Side-chain changes in a minibinder against a probable hydrogen peroxide-inducible genes activator

The starting design is a helical minibinder of 86 residues, modelled with its second and third helices lying against the target, a probable hydrogen peroxide-inducible genes activator from Streptosporangiales (possibly a single domain of it). All structures and binding effects here are model predictions, and experiments might show otherwise.

Target: MEIRSLRYAVTLAEELHFGRAAQRHFIAAQPFGRHIQRLEREVGRRLFARTSRRVVLTPAGERLVARAREVLAAVDELAELARAEDPPCRDTHRNLSR

Starting design: GLKSRHRRAVRALEEALRGSASPSEETSLRLLARAVERDDLRAMAEFFVILLQEIEDAGLRSPPVRRALREFDDAARELERERRAQ

Folding the sequences together gives this model.
């Protein structure tokens, strides 16, 4: 399960439109849709119903997207921590007895 | 059978959109046709809804386009009913 696929699922939940969701990630609608299908296969459930010419969240999709937002926030926080300036290194003796 | 109905619906979409389809719509049609030939029901549903949304965004819902879309959707529903009955 890729973090990118979770970001795509959250975006699709907001747009309910493959073309607009894909555009937010600078990819074409068709590969975007394939990422969503792969995520659904990996979790073993349909997350989006594609019926009556509309896209809507399923109950499983609602649960996954809610948790995915939490996971993505934690990932973003982790990346931000990694970019934080390191505290100065403690001095080490230049001439350590080896 | 039902595969023949899906093939006819894809050809009807291709004909109805001839000269008007964008490259993205042409890609969606090609992938939909491939999904039909492979009996890949998930891909069929995916690329059909992508194509529907592209057609709506482009304002291409002429009467022949609407008829072809309905024919595909009807065939897809019938196929789902048949597979459940097995």
């Amino acid at each position: 399960m890729e973090i990118r696929s979770l970001r795509y699922a959250v975006t699709l939940a907001e747009e309910l439109h493959f073309g607009r969701a894909a555009q937010r990630h600078f990819i074409a609608a068709q590969p975007f849709g394939r990422h969503i299908q792969r995520l659904e296969r990996e979790v073993g459930r349909r997350l989006f119903a594609r019926t009556s010419r509309r896209v809507v969240l399923t109950p499983a999709g609602e649960r996954l997207v809610a948790r995915a937002r939490e996971v993505l926030a934690a990932v973003d926080e982790l990346a931000e921590l990694a970019r934080a300036e390191d505290p100065p290194c403690r001095d080490t003796h230049r001439n350590l007895s080896r | 059978g039902l595969k023949s109905r899906h093939r006819r619906a894809v050809r009807a979409l291709e004909e109805a959109l001839r000269g008007s389809a964008s490259p993205s719509e042409e890609t969606s049609l090609r992938l939909l046709a491939r999904a039909v030939e492979r009996d890949d029901l998930r891909a069929m549903a995916e690329f059909f809804v992508i194509l529907l949304q592209e057609i709506e965004d482009a304002g291409l819902r002429s009467p022949p386009v609407r008829r072809a879309l309905r024919e595909f959707d009807d065939a897809a529903r019938e196929l789902e009913r048949e597979r459940r009955a097995q």

On binder helix 2, Ser24, Thr27, Ser28 and Leu31 gather around target Gln30. Helix 3 spans a wider area, from target Gln37 and Arg50, past Phe18, to His17 and Arg53. Each variant is made from the working design, the best one so far, and compared with it. Changes always refer to binder residues.

The first variant combines Ser24Met in helix 2 with Gln53Asn in helix 3, and comes out far behind in the prediction. Ser24 hydrogen-bonds to target Gln30, while Gln53 rests on target His17 and bonds to the backbone of Phe18. Methionine lacks serine's hydroxyl, and asparagine is a carbon shorter than glutamine. Either could matter, but the variant cannot be placed reliably on the target.

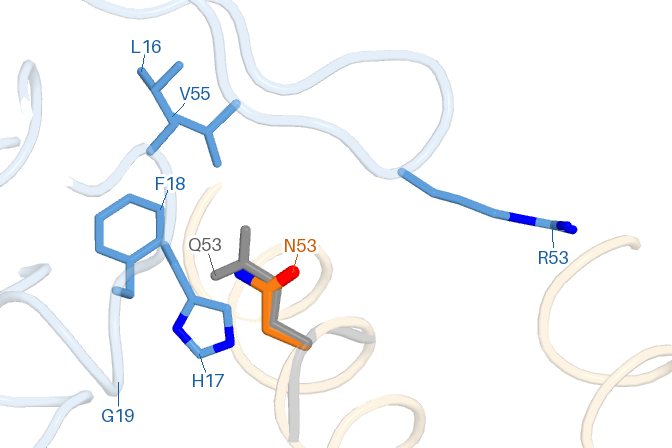
Gln53Asn laid onto the starting pose near target His17 and Phe18, with the old side chain gray, the new one orange and target residues blue. Only one of the repeated predictions is pictured each time, with dashes for its possible hydrogen bonds; the text goes by what most predictions agree on, which may be fewer bonds.

Ile50Val, in the middle of helix 3, is expected to reduce affinity greatly. Isoleucine sits against target Phe18 and Ala29, a nonpolar patch. Valine is just one carbon smaller, yet no dependable binding arrangement emerges, which suggests that the patch needs the extra reach.

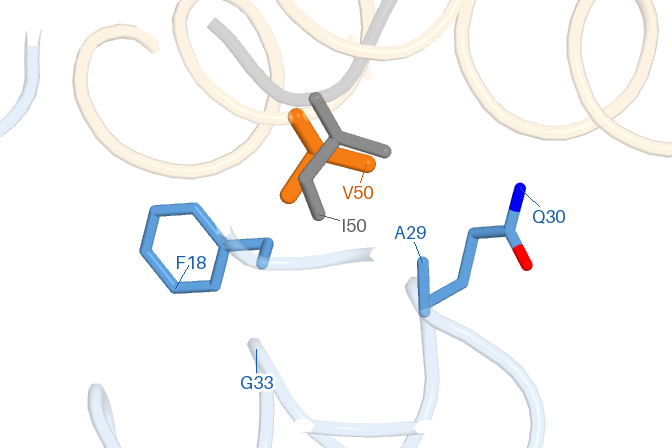
Ile50Val beside target Phe18, Ala29 and Gln30.

Glu46Tyr, also on helix 3, brings a predicted gain and enters the working design. Glutamate lies against target Gly33 and Gln37 and forms a salt bridge with Arg50. Tyrosine instead meets target Phe18, Ile36, Gln37 and Glu40, and hydrogen-bonds to Glu40. Its ring probably helps by covering nonpolar surface while still offering a polar tip. Binder Val49 loses touch with target Val55, but binder Asp73 takes over the salt bridge to Arg50.

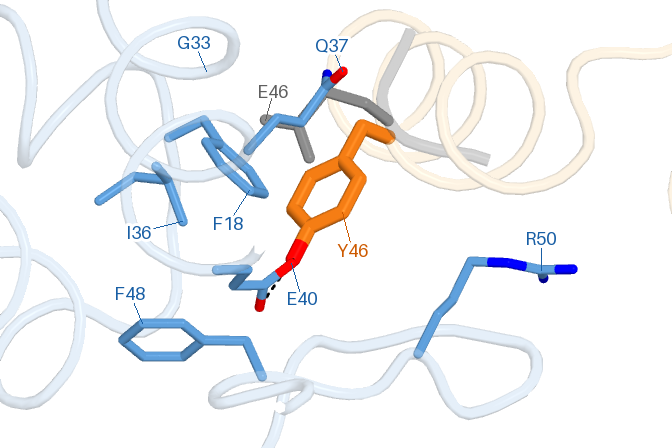
Glu46Tyr among target Phe18, Ile36, Gln37, Glu40 and Arg50.

Further along helix 3, Gln53Tyr and Asp57Tyr together give a large predicted loss. In the working design, Gln53 hydrogen-bonds to the backbone of target Leu16 and Phe18, and Asp57 to target His17. Bulky rings may be unable to reproduce this close polar fit, though the variant's placement is too uncertain to show what either does.

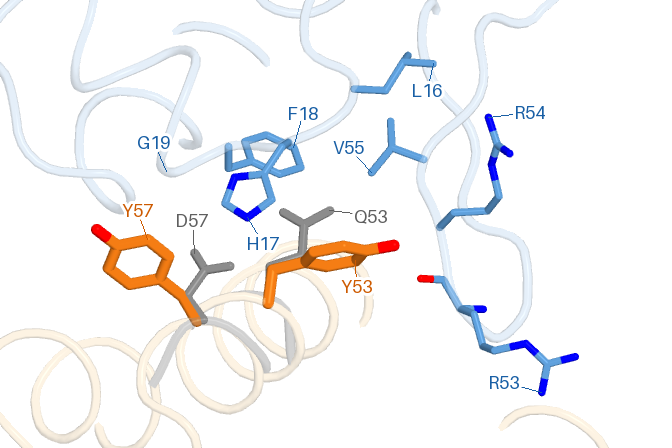
Gln53Tyr and Asp57Tyr overlaid on the earlier pose, near target Leu16, His17 and Phe18.

Ala76Leu, on helix 4, is expected to enhance affinity and is kept. Alanine only grazes target Arg50, whereas leucine settles against it, and binder Glu80 gains a salt bridge to the same residue. Arginine has a hydrocarbon stem beneath its charged tip, so a nonpolar neighbour and an acidic one can plausibly serve it together.

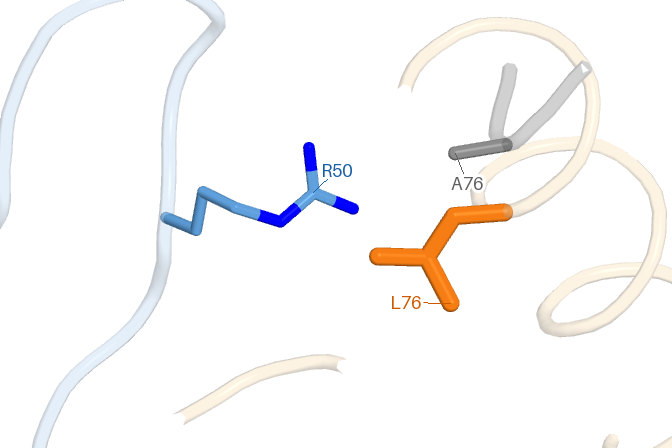
Ala76Leu next to target Arg50.

With Tyr46Lys and the loop change Arg61Gly, the next variant falls far behind in the prediction. Glycine removes a positive charge near target Arg53, which might seem useful, but lysine gives up the ring that covers target Phe18 and Ile36. The lost ring is a likely cause, although the changes are not separated and the model finds no trustworthy pose.

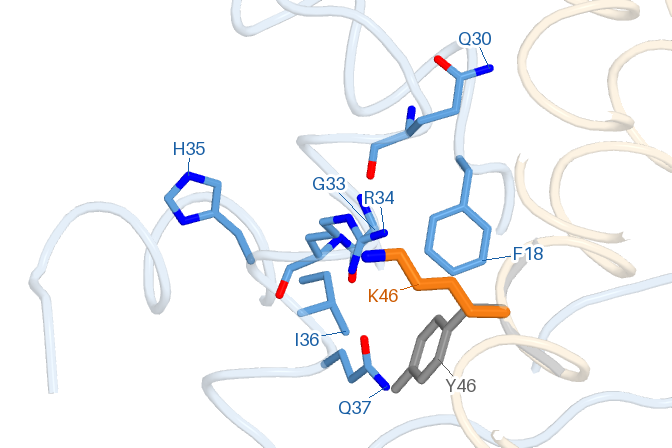
Tyr46Lys superimposed on the earlier pose, with target Phe18, Ile36 and Gln37.

Glu56Trp on helix 3 and Arg77Tyr on helix 4 are together expected to reduce affinity. Tryptophan makes fuller contact with target Arg53 than glutamate does, and tyrosine removes a like charge beside target Arg50 while scarcely reaching it. Elsewhere, binder Arg61 is no longer near target Arg53, but binder Arg84 approaches target Arg46. These mixed contacts do not clearly explain the loss.

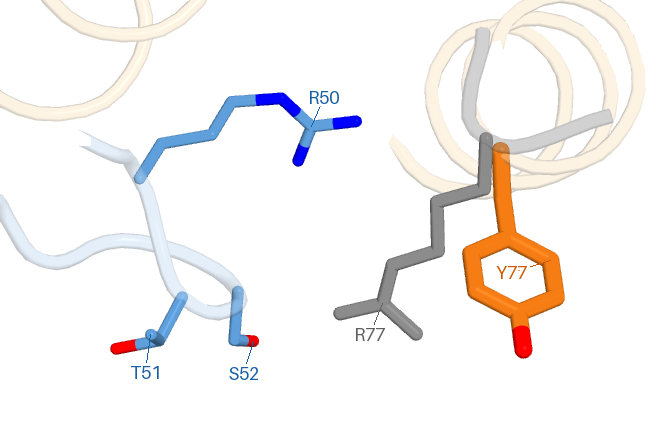
Arg77Tyr near target Arg50, Thr51 and Ser52.

Leu52Ala, on helix 3, comes out ahead in the prediction and is carried forward. Both side chains touch target Arg53, but with alanine, binder Val49 and Leu69 reach it too. Binder Asp73 gains a hydrogen bond to target Ser52, and the positive charge of binder Arg61 no longer sits near Arg53. The smaller residue seems to let this target loop settle more closely.

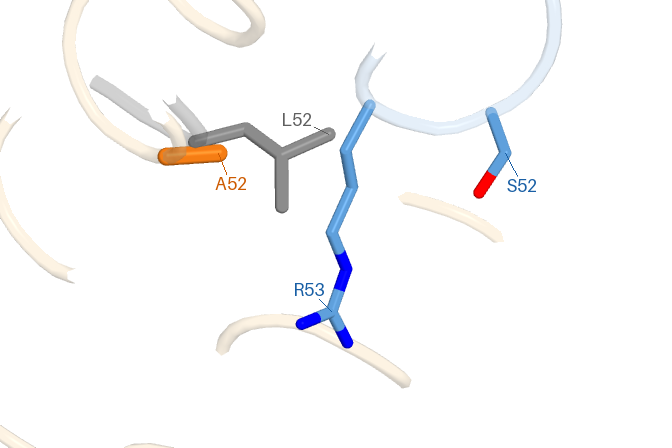
Leu52Ala alongside target Ser52 and Arg53.

On helix 2, Thr27Lys produces a predicted loss. Threonine rests against target Gln30, while lysine finds no lasting partner and the binder sits differently. A compact side chain may suit this spot better than a long, flexible, charged one.

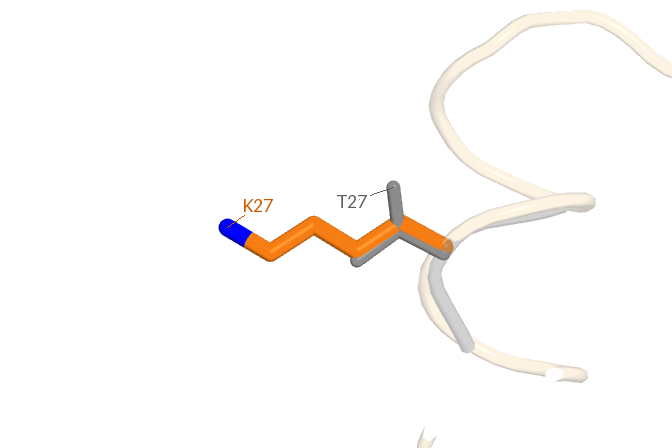
Thr27Lys, with the old binder laid onto the new pose and no target residue near enough to draw.

The helix 3 pair Ala43Thr and Tyr46Asp comes out behind in the prediction. Threonine hydrogen-bonds to target Gln37, which alanine hardly reaches, and aspartate bonds to Gln37 and pairs with target Arg50. However, tyrosine's broad packing disappears, and binder Asp73 trades target Arg50 and Ser52 for Arg53. The new polar contacts apparently do not make up for what is lost.

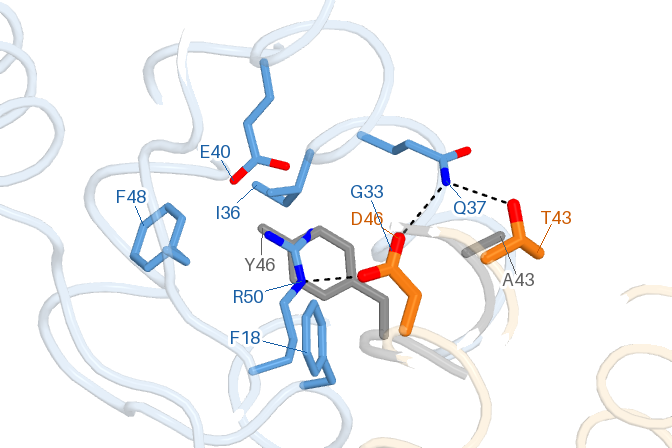
Tyr46Asp and Ala43Thr with target Phe18, Gln37, Glu40 and Arg50.

Gln53Glu on helix 3 with Arg77Asp on helix 4 gives a predicted gain, and both join the working design. Glutamate keeps glutamine's bond to the backbone of target Phe18 and adds bonds to His17 and the Gly19 backbone. A carboxylate is well suited to accepting hydrogen bonds from backbone NH groups. Asp77 forms a salt bridge with target Arg50, which arginine only brushes. Binder Tyr46 also gains a bond to the backbone of target Phe48, and binder Asp73 a salt bridge to target Arg53. The credit cannot be divided between the two changes.

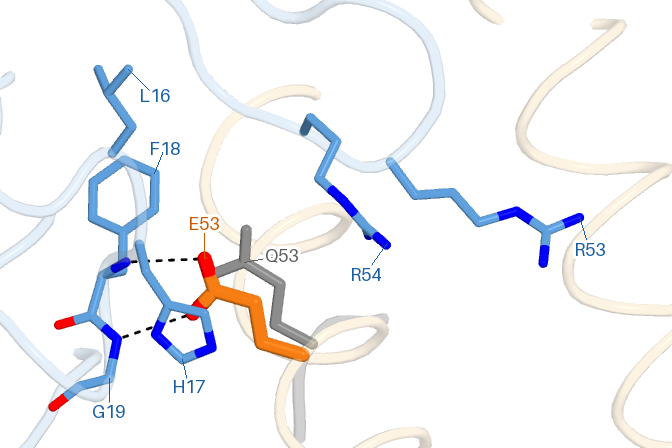
Gln53Glu by target His17, Phe18 and Gly19.

Combining Tyr46Lys with the reversal Glu53Gln is expected to reduce affinity sharply. The binder adopts another pose, in which Lys46 pairs with target Glu62 and Gln53 lies against target Arg46 and Ala49. Both positions have left their partners around target Phe18, suggesting that the original pair helps hold helix 3 in place.

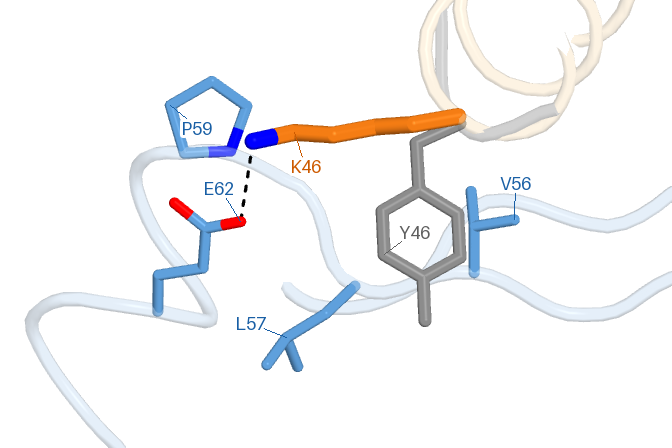
Tyr46Lys with the old binder laid onto the new pose, near target Val56, Leu57, Pro59 and Glu62.

A large predicted loss follows from Asp73Pro in helix 4. Aspartate bridges target Arg50 and Arg53 and hydrogen-bonds to Ser52, whereas proline keeps no stable contact. Proline also lacks the backbone NH that a helix relies on, so distortion may add to the cost of losing the charge.

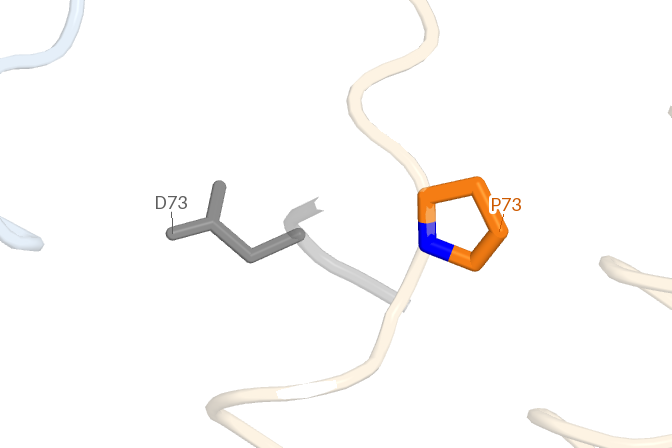
Asp73Pro, with the old binder overlaid on the new pose and no target residue within drawing distance.

Glu53Asp lands far behind in the prediction. Aspartate still touches target His17, but glutamate's hydrogen bonds to that residue and to the backbone of Phe18 and Gly19 are gone. Since the charge is unchanged, the likely cause is a side chain one carbon too short.

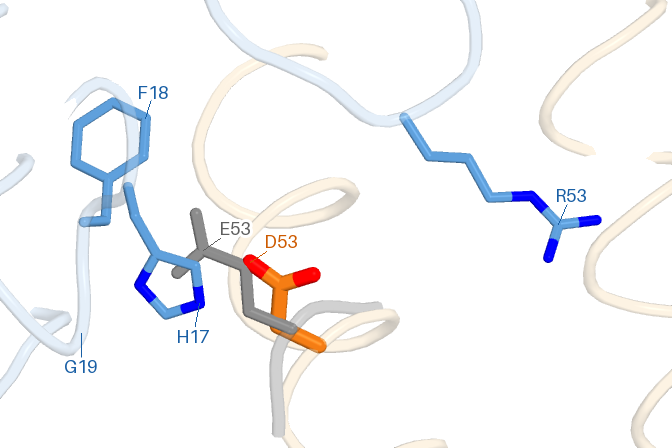
Glu53Asp near target His17, Phe18 and Gly19.

Val49Ala, on helix 3, is expected to reduce affinity substantially. Valine fits between target Phe18 and the arginines at 50, 53 and 54, while alanine reaches only Phe18. Binder Arg42 also loses its bond to the backbone of target Phe48. Valine's branches probably fill space that alanine leaves open.

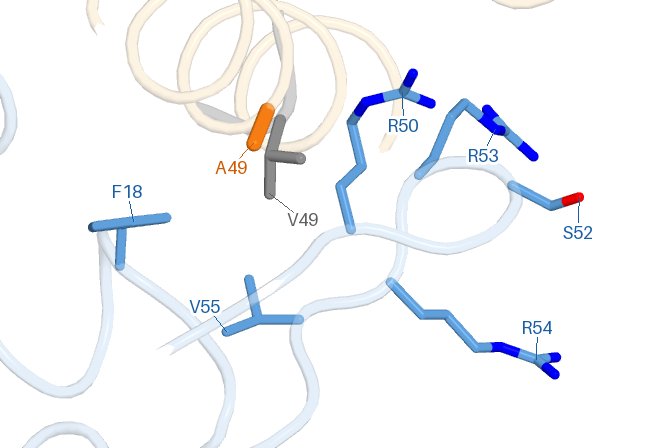
Val49Ala amid target Phe18, Arg50, Arg53 and Arg54.

Pairing Ala52Leu with Glu53Asp gives a large predicted loss. Aspartate hydrogen-bonds to target His17 here, but again misses the backbone of Phe18 and Gly19. Leucine touches target Arg53 as alanine does, while binder Phe48 and Val49 lose contact with it. Each change fares worse than its alternative in a single comparison, so both may contribute.

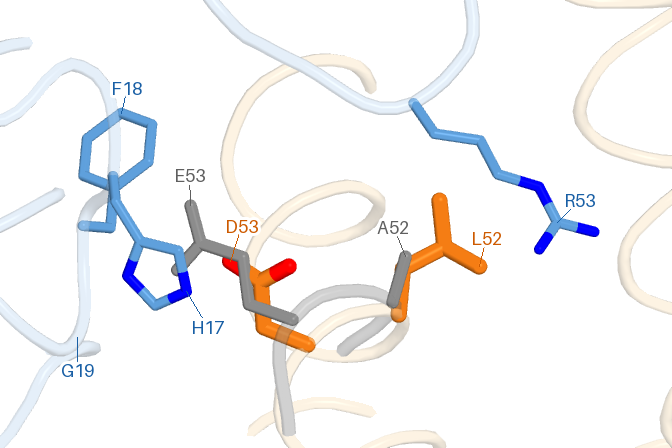
Glu53Asp and Ala52Leu with target His17, Phe18, Gly19 and Arg53.

The best design overall carries Glu46Tyr, Leu52Ala, Gln53Glu, Ala76Leu and Arg77Asp. It comes out far ahead of the start in the prediction, and its interface is modelled with confidence.

Final design: GLKSRHRRAVRALEEALRGSASPSEETSLRLLARAVERDDLRAMAYFFVILAEEIEDAGLRSPPVRRALREFDDALDELERERRAQ

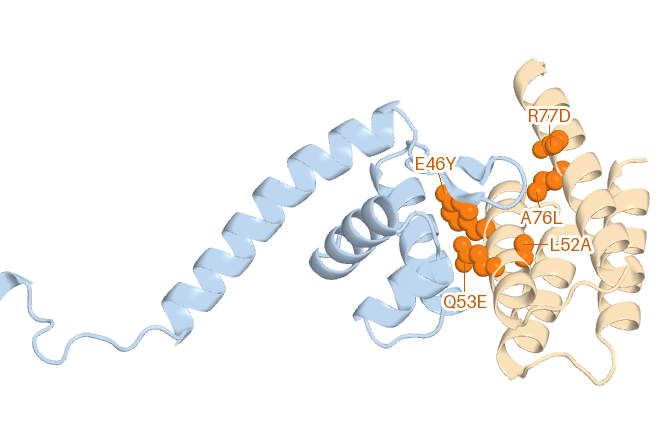
The whole final complex, with the target pale blue, the binder pale orange and side chains that differ from the start as orange spheres.

The predictions favor a binder whose helix 3 fits closely around target Phe18. On the binder, that means tyrosine at 46 to cover nonpolar surface and bond to target Glu40, valine at 49 and isoleucine at 50 to fill the neighbouring space, and a small residue at 52 to make room for target Arg53. Position 53 appears to need a hydrogen-bond acceptor long enough to reach the target backbone at Phe18, with glutamate also reaching Gly19.

On helix 4, the predictions favor acidic residues facing the arginine-rich stretch of the target, most clearly Asp73, with Asp77 and Glu80 alongside and leucine at 76 against target Arg50. On helix 2, they favor keeping the cluster around target Gln30, including threonine over lysine at 27. They argue against shortening binder positions 49, 50 or 53, putting proline at 73 and, on the evidence of paired changes only, placing a charge at 46 or bulky rings at 53 and 57.